User: There is a tryptophan on a strand of this target, an arsenate reductase from Microbacteriaceae, with an arginine close by and lysines on a neighbouring helix. I have a 91-residue helical minibinder placed against that surface, and I want to learn what makes it better.
Target sequence: MKPLPLVDAACAPVATHAIGQEAASAVAAILKALADPLRLRMLSAIAADPRGECCVCDLSALADLSQPTVSHHLKVLKDVDVLVSERRGTWVWYRITPERRSAVTALLALLVDDLIQEQS
Starting binder: SEEFFRRVERELDRLLDEIEEDPDFDEEYEDDVALFFSMLLMALRNGELSEEDMERFLENLKEEGKEKFRENFREIFEEVREEVRERRRRQ
How does the binder hold that tryptophan?

Model: The tryptophan is target W91. Binder F5, L41 and M42 pack on it, and binder E9 hydrogen-bonds to it. Next to it, binder D13, D17 and E20 form salt bridges with target R87, while binder E28, D31 and D32 pair with target K75 and K78. Binder L35 and M39, on helix 2, cover target residues such as V56, S71 and V70. The structures and the outcomes we discuss are all computed by a predictive model, not measured, so real binding could differ.

User: The first step is M39H, on helix 2. M39 packs on target Q67 and V70. Can you tell me whether the change improves or worsens binding to the target?

Model: It is predicted to improve it, so H39 joins the baseline. H39 still packs on target Q67 but no longer on V70. Perhaps a polar aromatic ring suits the polar Q67 better than methionine did, though the contacts alone don't prove it.

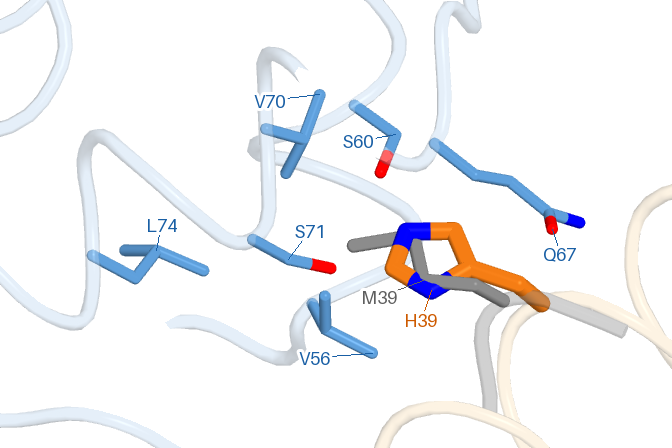
M39H on the binder, with the old side chain gray, the new one orange and target residues including Q67, V70 and S60 in blue. Here and below, any dashes link polar atoms that lie close in one sampled model; the text follows the consensus of the predictions, so the two can differ.

User: The next step pairs S38N on helix 2 with R81E on helix 4. The S38 side chain hydrogen-bonds to the backbone of target T90 and V92 and packs on W91, and R81 packs on target P68. Is the pair expected to be affinity-enhancing or affinity-reducing?

Model: Expected to be enhancing, and both changes are carried forward. N38 keeps the hydrogen bonds to the T90 and V92 backbone and the packing on W91, and adds contact with target V56. E81 still packs on P68, where binder F77 now joins it, while L12 loses its packing on T90. The larger amide of N38 probably covers more surface without giving up its polar role, but the two changes came together, so neither can claim the gain.

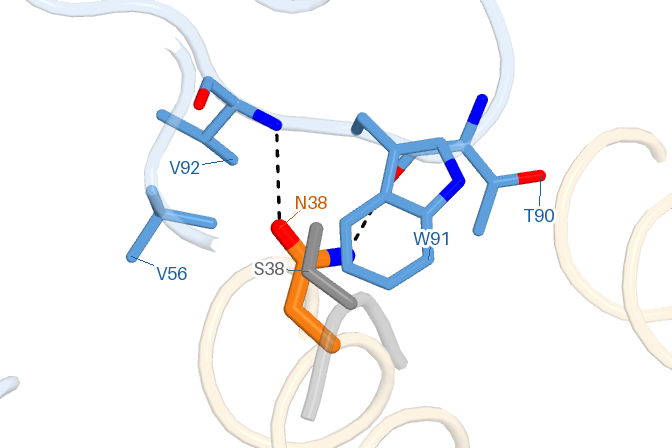
S38N on the binder, beside target V56, T90, W91 and V92.

User: Now E9A on helix 1 with E28F on helix 2. E9 hydrogen-bonds to W91 and, through its own backbone, to T90. E28 has a salt bridge with K75. Will this pair let the binder engage the target more strongly?

Model: No, far less strongly, by prediction; the baseline stays as it was. The model doesn't settle on a reliable placement for the binder, so there are no new contacts to interpret. One likely factor is that alanine and phenylalanine have no charge, so the side-chain bond to W91 and the salt bridge to K75 can't be kept. Which loss matters more is unknown.

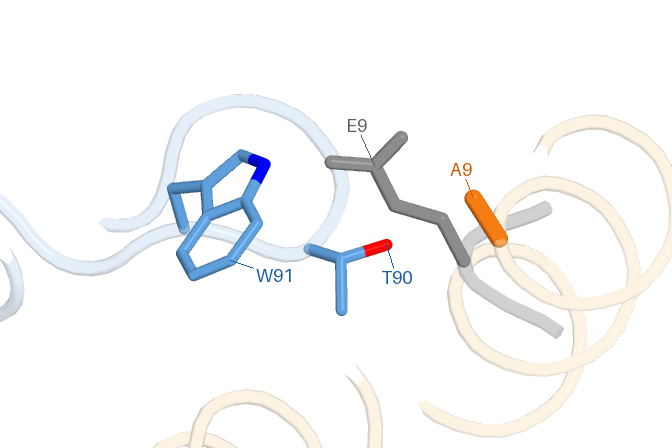
E9A on the binder, facing target T90 and W91.

User: Next, L12Y on helix 1 with N38M on helix 2. L12 only grazes T90, while N38 packs on V56 and W91 and holds the backbone of T90 and V92 with its side chain. Which direction should predicted binding move?

Model: Sharply downward, so the baseline is unchanged. Again the model finds no dependable arrangement, and new contacts can't be read. Methionine can't replace the amide's hydrogen bonds to the strand backbone, which may be part of the trouble. The added bulk of Y12 could also contribute, and this step doesn't separate them.

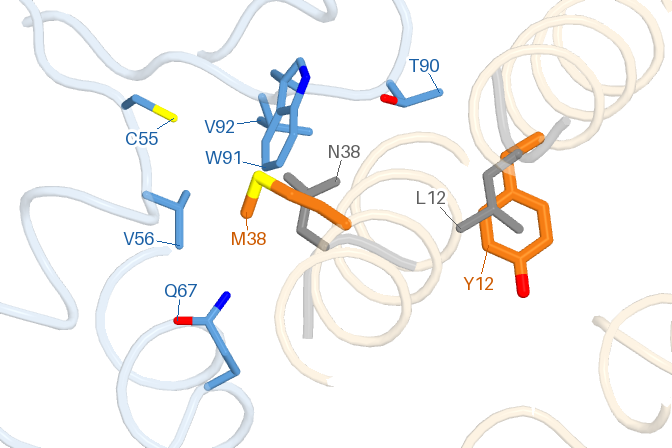
L12Y and N38M on the binder, near target V56, T90, W91 and V92.

User: Back on helix 2, D31E comes with L35I. D31 has a salt bridge with K78, and L35 packs on V92. Does the pair improve or worsen binding?

Model: The prediction is that it improves binding, and both changes enter the baseline. E31 keeps the salt bridge with K78 and also hydrogen-bonds to target S85 and Y94. I35 packs on V56, Q67 and S71 instead of V92. Nearby, D32 now hydrogen-bonds to S71 and H39 to S60, while E81 loses its packing on P68. A plausible reason is that glutamate's longer side chain reaches more polar partners with the same charge, though I35 may share the credit.

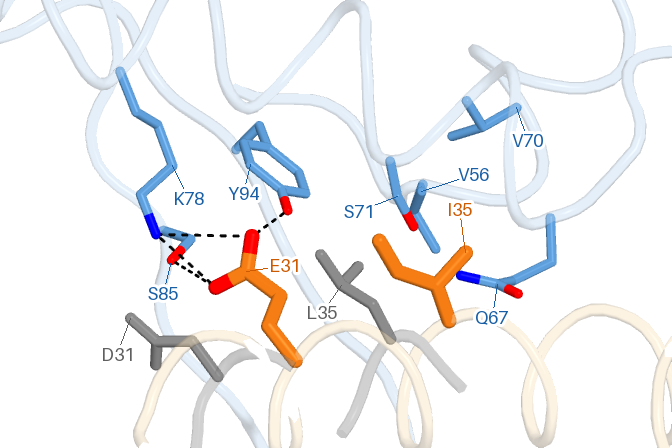
D31E and L35I on the binder, with target K78, S85, Y94, V56, Q67 and S71 among the residues drawn.

User: Then D17T on helix 1 and F37N on helix 2. D17 has a salt bridge with R87, and F37 just brushes T90. Should we expect this to enhance affinity or reduce it?

Model: It is expected to reduce affinity, so neither change is kept. T17 still hydrogen-bonds to R87, but the salt bridge is gone; N37 brushes T90 much as F37 did. D13 also loses its backbone hydrogen bond to T90, L16 its packing there, and E31 its bond to S85. Swapping a negative charge for a neutral side chain beside an arginine is the likeliest weakness, although F37N can't be cleared.

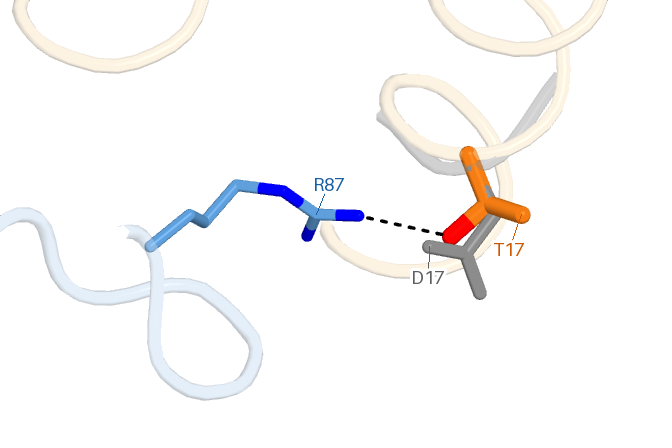
D17T on the binder, facing target R87.

User: What about L16R with D17E, both on helix 1? L16 packs on R87 and T90, and D17 has its salt bridge with R87. Will the binder engage the target more strongly?

Model: No, much less strongly, according to the prediction, and the baseline stands. No trustworthy placement emerges, so the fate of each contact is unclear. R16 would put a positive charge close to target R87, and that repulsion is a reasonable suspect. E17 keeps the negative charge, but its own effect isn't isolated.

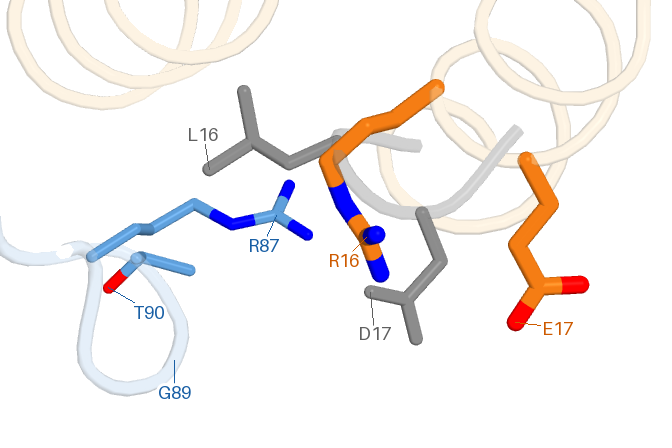
L16R and D17E on the binder, near target R87, G89 and T90.

User: Now L12A on helix 1 with E31R on helix 2. L12 barely meets T90; E31 holds K78 by a salt bridge and hydrogen-bonds to S85 and Y94. What direction is predicted for binding?

Model: Steeply downward, so both changes are dropped. R31 packs on K75 and sits close to K78 with the same charge, losing the bonds to S85 and Y94. A12 packs on T90. Elsewhere E30 gains a salt bridge with R87 and I35 touches V92, but D32 loses its bond to S71. The charge reversal at position 31 offers the clearest explanation, since A12 keeps its contact.

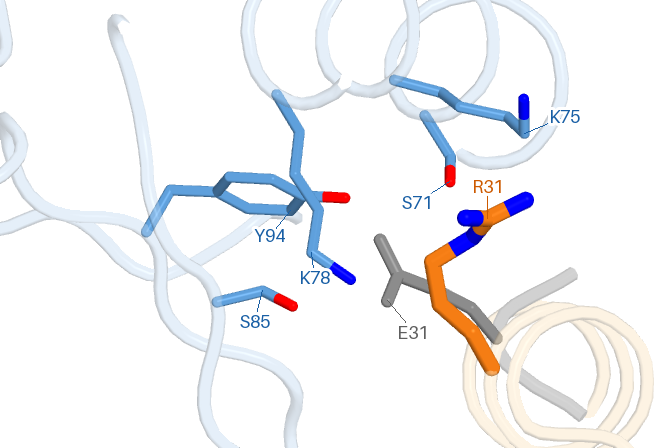
E31R on the binder, among target K75, K78, S85, Y94 and S71.

User: Next is a single change, L41F on helix 2. L41 packs on T90 and W91. Better or worse for binding?

Model: Worse, the model predicts, so L41 stays in the baseline. F41 still packs on W91 but not on T90. D13 also loses its backbone hydrogen bond to T90, and L16 its packing there. The broad, rigid ring may fit less easily than leucine and disturb these neighbours.

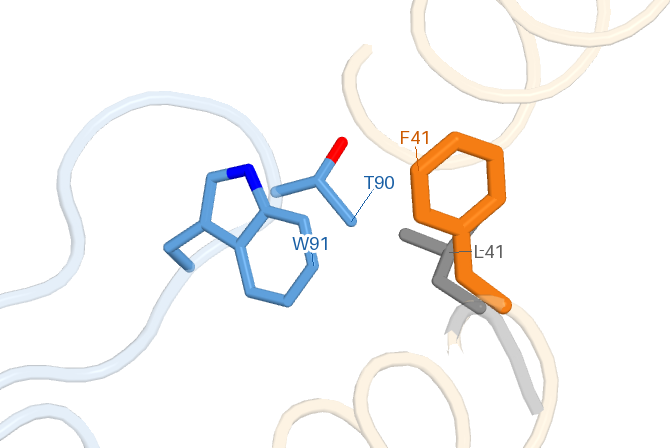
L41F on the binder, beside target T90 and W91.

User: Returning to helix 1, E9H comes with L16F. E9 bonds to W91 and, by its backbone, to T90; L16 packs on R87 and T90. Is that affinity-enhancing or affinity-reducing?

Model: Strongly reducing, by expectation, and the baseline doesn't move. H9 holds no lasting contact with the target, and F16 keeps R87 but loses T90. The binder shifts: D13 gives up its salt bridge with R87 along with its contacts at G89 and T90, even as E28 and D32 form salt bridges with K75 and E31 packs on V92. Losing the acidic side chain at position 9 and enlarging position 16 could both contribute, and their shares can't be divided.

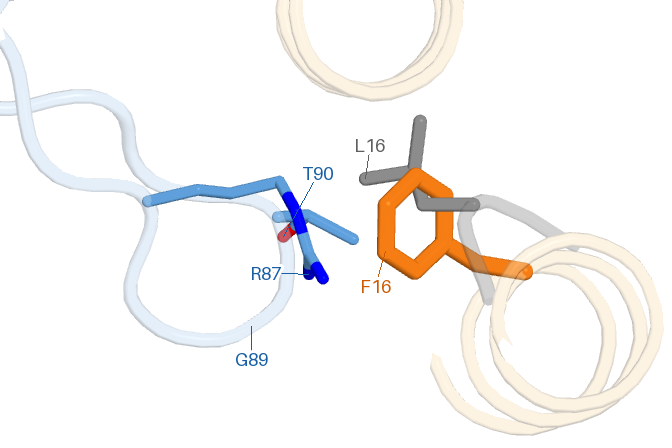
L16F on the binder, near target R87, G89 and T90.

User: On helix 4, consider R74Q. R74 lies at the edge of the interface, only skimming target Q67 and P68. Will Q74 strengthen the hold?

Model: Neither strengthen nor weaken it: predicted engagement is about the same, and R74 remains. Q74 skims the same two residues. With so little contact before or after, the loss of a positive charge here probably has little to act on.

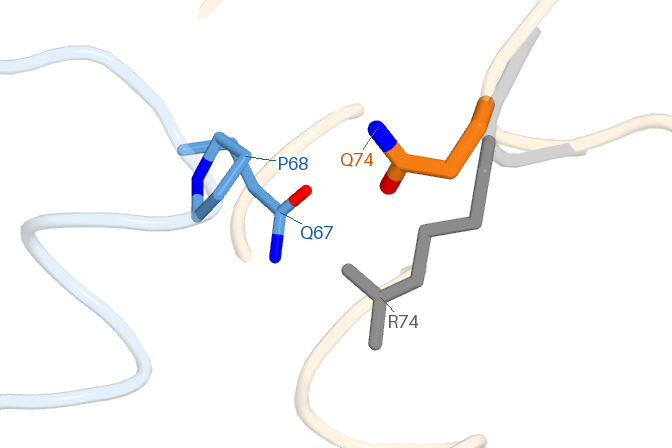
R74Q on the binder, at the edge of target Q67 and P68.

User: The next step joins I35M and M42F on helix 2. I35 packs on V56, Q67 and S71, and M42 on C57 and W91. Where does predicted binding go?

Model: Far down, so neither change is adopted. M35 packs on V56, S71, V92 and Y94, but loses Q67. F42 packs on C57, S60 and A61, but leaves W91. E31 also loses its hydrogen bonds to S85 and Y94, and E28 its packing on K75. Changing the shape of two neighbouring nonpolar side chains may have upset the polar contacts around them; which change does more harm is unresolved.

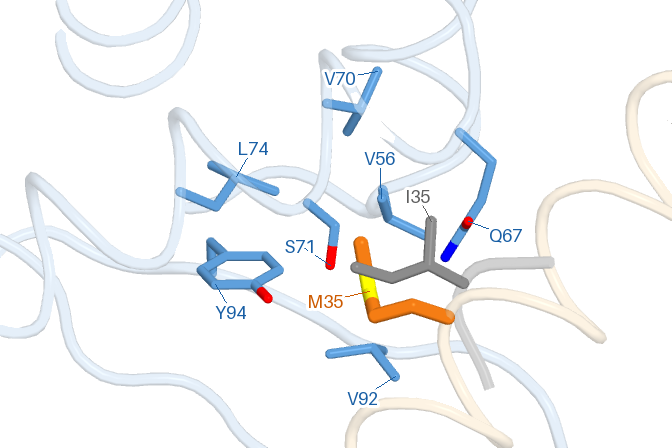
I35M on the binder, among target V56, Q67, S71, V92 and Y94.

User: Staying on helix 2, what of E31D with I35R? E31 pairs with K78 and bonds to S85 and Y94; I35 packs on V56, Q67 and S71. Does that improve or worsen binding?

Model: It is predicted to worsen binding greatly, and the baseline holds. D31 keeps the salt bridge with K78 but not the bonds to S85 and Y94. R35 packs on K75, a residue of like charge, and leaves I35's old contacts. The binder shifts, and D32 and H39 lose their bonds to S71 and S60. Bringing a positive charge to K75 in place of a nonpolar side chain is the likelier fault, with the shorter acid a possible second one.

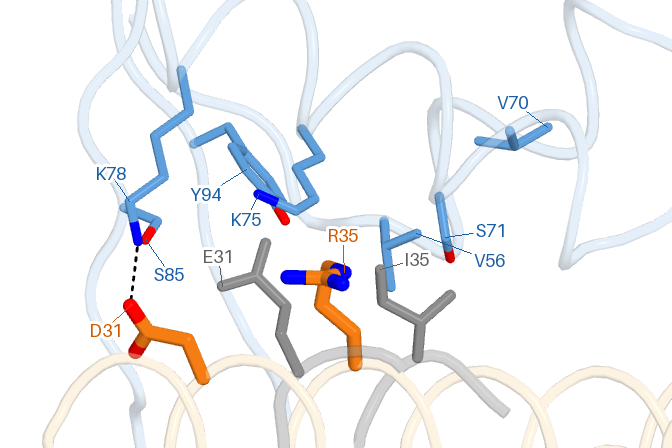
E31D and I35R on the binder, near target K75, K78, S85, Y94, V56 and S71.

User: Now two larger side chains: L16W on helix 1 and A34L on helix 2. L16 packs on R87 and T90, and A34 barely reaches R87, T90 and V92. Enhancing or reducing?

Model: Expected to be heavily reducing, so L16 and A34 stay. W16 packs on R87 but no longer on T90, while L34 packs on R87 and V92. D32 gains a salt bridge with K75 and a backbone hydrogen bond to Q67, and the H39 side chain bonds to the Q67 backbone. Those gains don't explain the poor result. Crowding from the extra bulk is one possibility, without a way to tell which residue causes it.

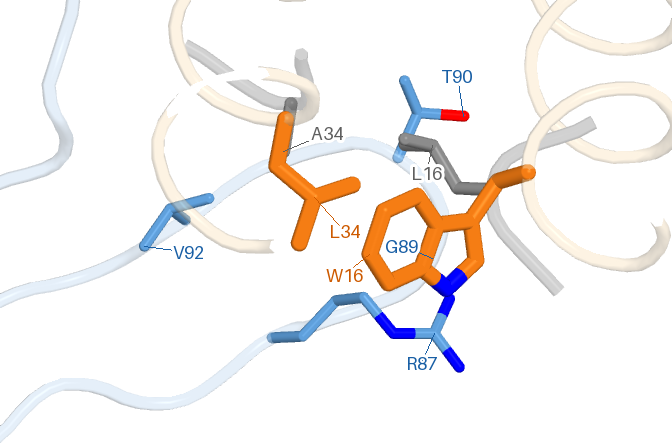
L16W and A34L on the binder, beside target R87, G89, T90 and V92.

User: Position 41 again, this time L41M. L41 packs on T90 and W91. Does the binder engage more strongly?

Model: About as strongly, by prediction, so L41 is retained. M41 keeps W91 and loses T90, just as F41 did. Losing that T90 contact therefore can't by itself account for the poorer result with F41. Methionine is flexible and unbranched, which may let it fit where the ring did not.

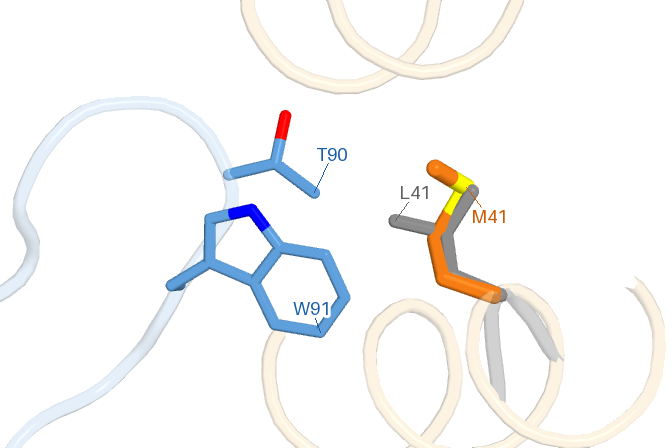
L41M on the binder, facing target T90 and W91.

User: And E28D, also on helix 2? In the current baseline, E28 packs on K75. Which way does binding go?

Model: No change in direction is predicted, and E28 stays. D28 packs on K75 and forms a salt bridge with it. Both residues are acidic, so the similar result makes sense beside a lysine.

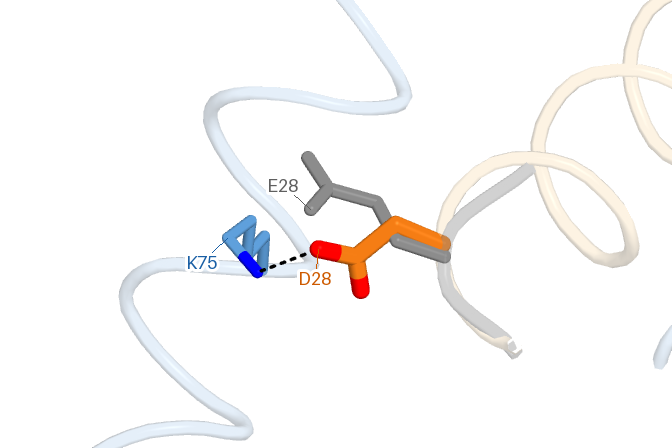
E28D on the binder, facing target K75.

User: Next, L12A returns on helix 1, now with F77V on helix 4. L12 barely meets T90, and F77 barely meets Q67. Is binding better or worse?

Model: Better, the model predicts, and both changes join the baseline. A12 still only grazes T90, and V77 lightly touches Q67 and P68. Elsewhere E30 gains a salt bridge with R87 and D32 a hydrogen bond to Q67, while L41 loses T90. Smaller side chains may be enough at these lightly used positions, but the direct contacts hardly explain the gain, and its source can't be assigned to either change.

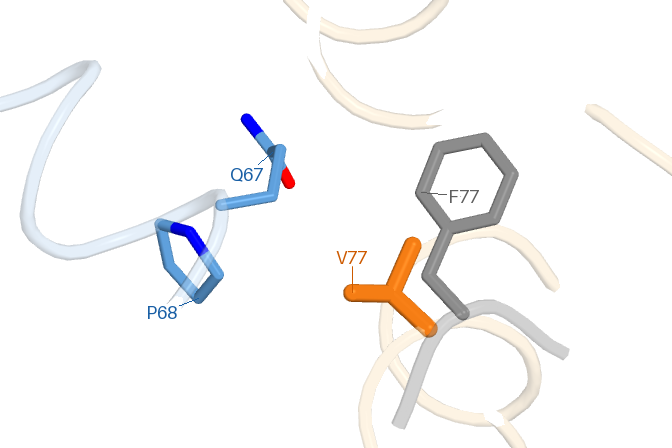
F77V on the binder, near target Q67 and P68.

User: Which design is best overall, and how does it compare with the start?

Model: The best is this latest baseline, predicted to bind far better than the start. It carries M39H, S38N, R81E, D31E, L35I, L12A and F77V.
Final binder: SEEFFRRVEREADRLLDEIEEDPDFDEEYEEDVAIFFNHLLMALRNGELSEEDMERFLENLKEEGKEKFRENFREIVEEVEEEVRERRRRQ

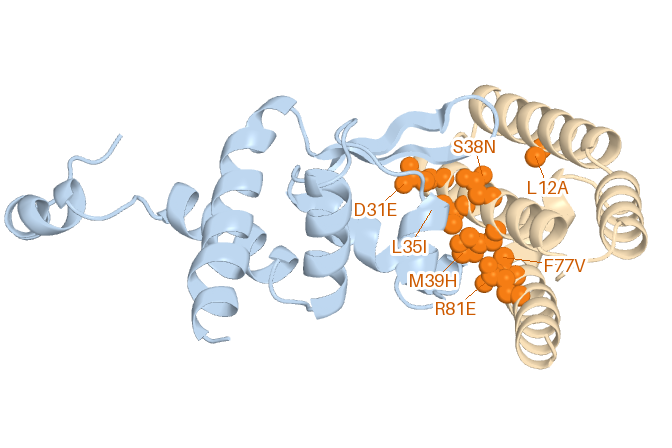
The whole final complex, with the target pale blue, the binder pale orange and the side chains that differ from the start shown as orange spheres.

User: So what does this target want from a binder?

Model: The predictions favor a mixed surface, with nonpolar and polar side chains each in their place. Around target W91, keep F5, M42 and a flexible nonpolar residue at 41: leucine and methionine score alike in effect, while phenylalanine looks worse. Keep E9 too, since both steps that replaced it fared badly, though never alone. N38 suits the strand because its side chain holds the backbone of T90 and V92 while packing on W91 and V56.

Target R87 favors acids, here D13, D17, E20 and E30. Target K75 accepts either acid at position 28, and K78 favors glutamate at 31, which also reaches S85 and Y94. Avoid adding positive charge at 16, 31 or 35; every step that did so was predicted to be far worse, though each included a second change.

Between these charged areas, I35 covers V56, Q67 and S71, and H39 meets S60, S66 and Q67. Position 16 favors leucine over the larger or charged residues tried, again only in paired steps. At the edges, position 74 tolerates a neutral polar residue, and small side chains at 12 and 77 are compatible with the best design. These are predicted preferences, and only experiments can show whether the binder really binds.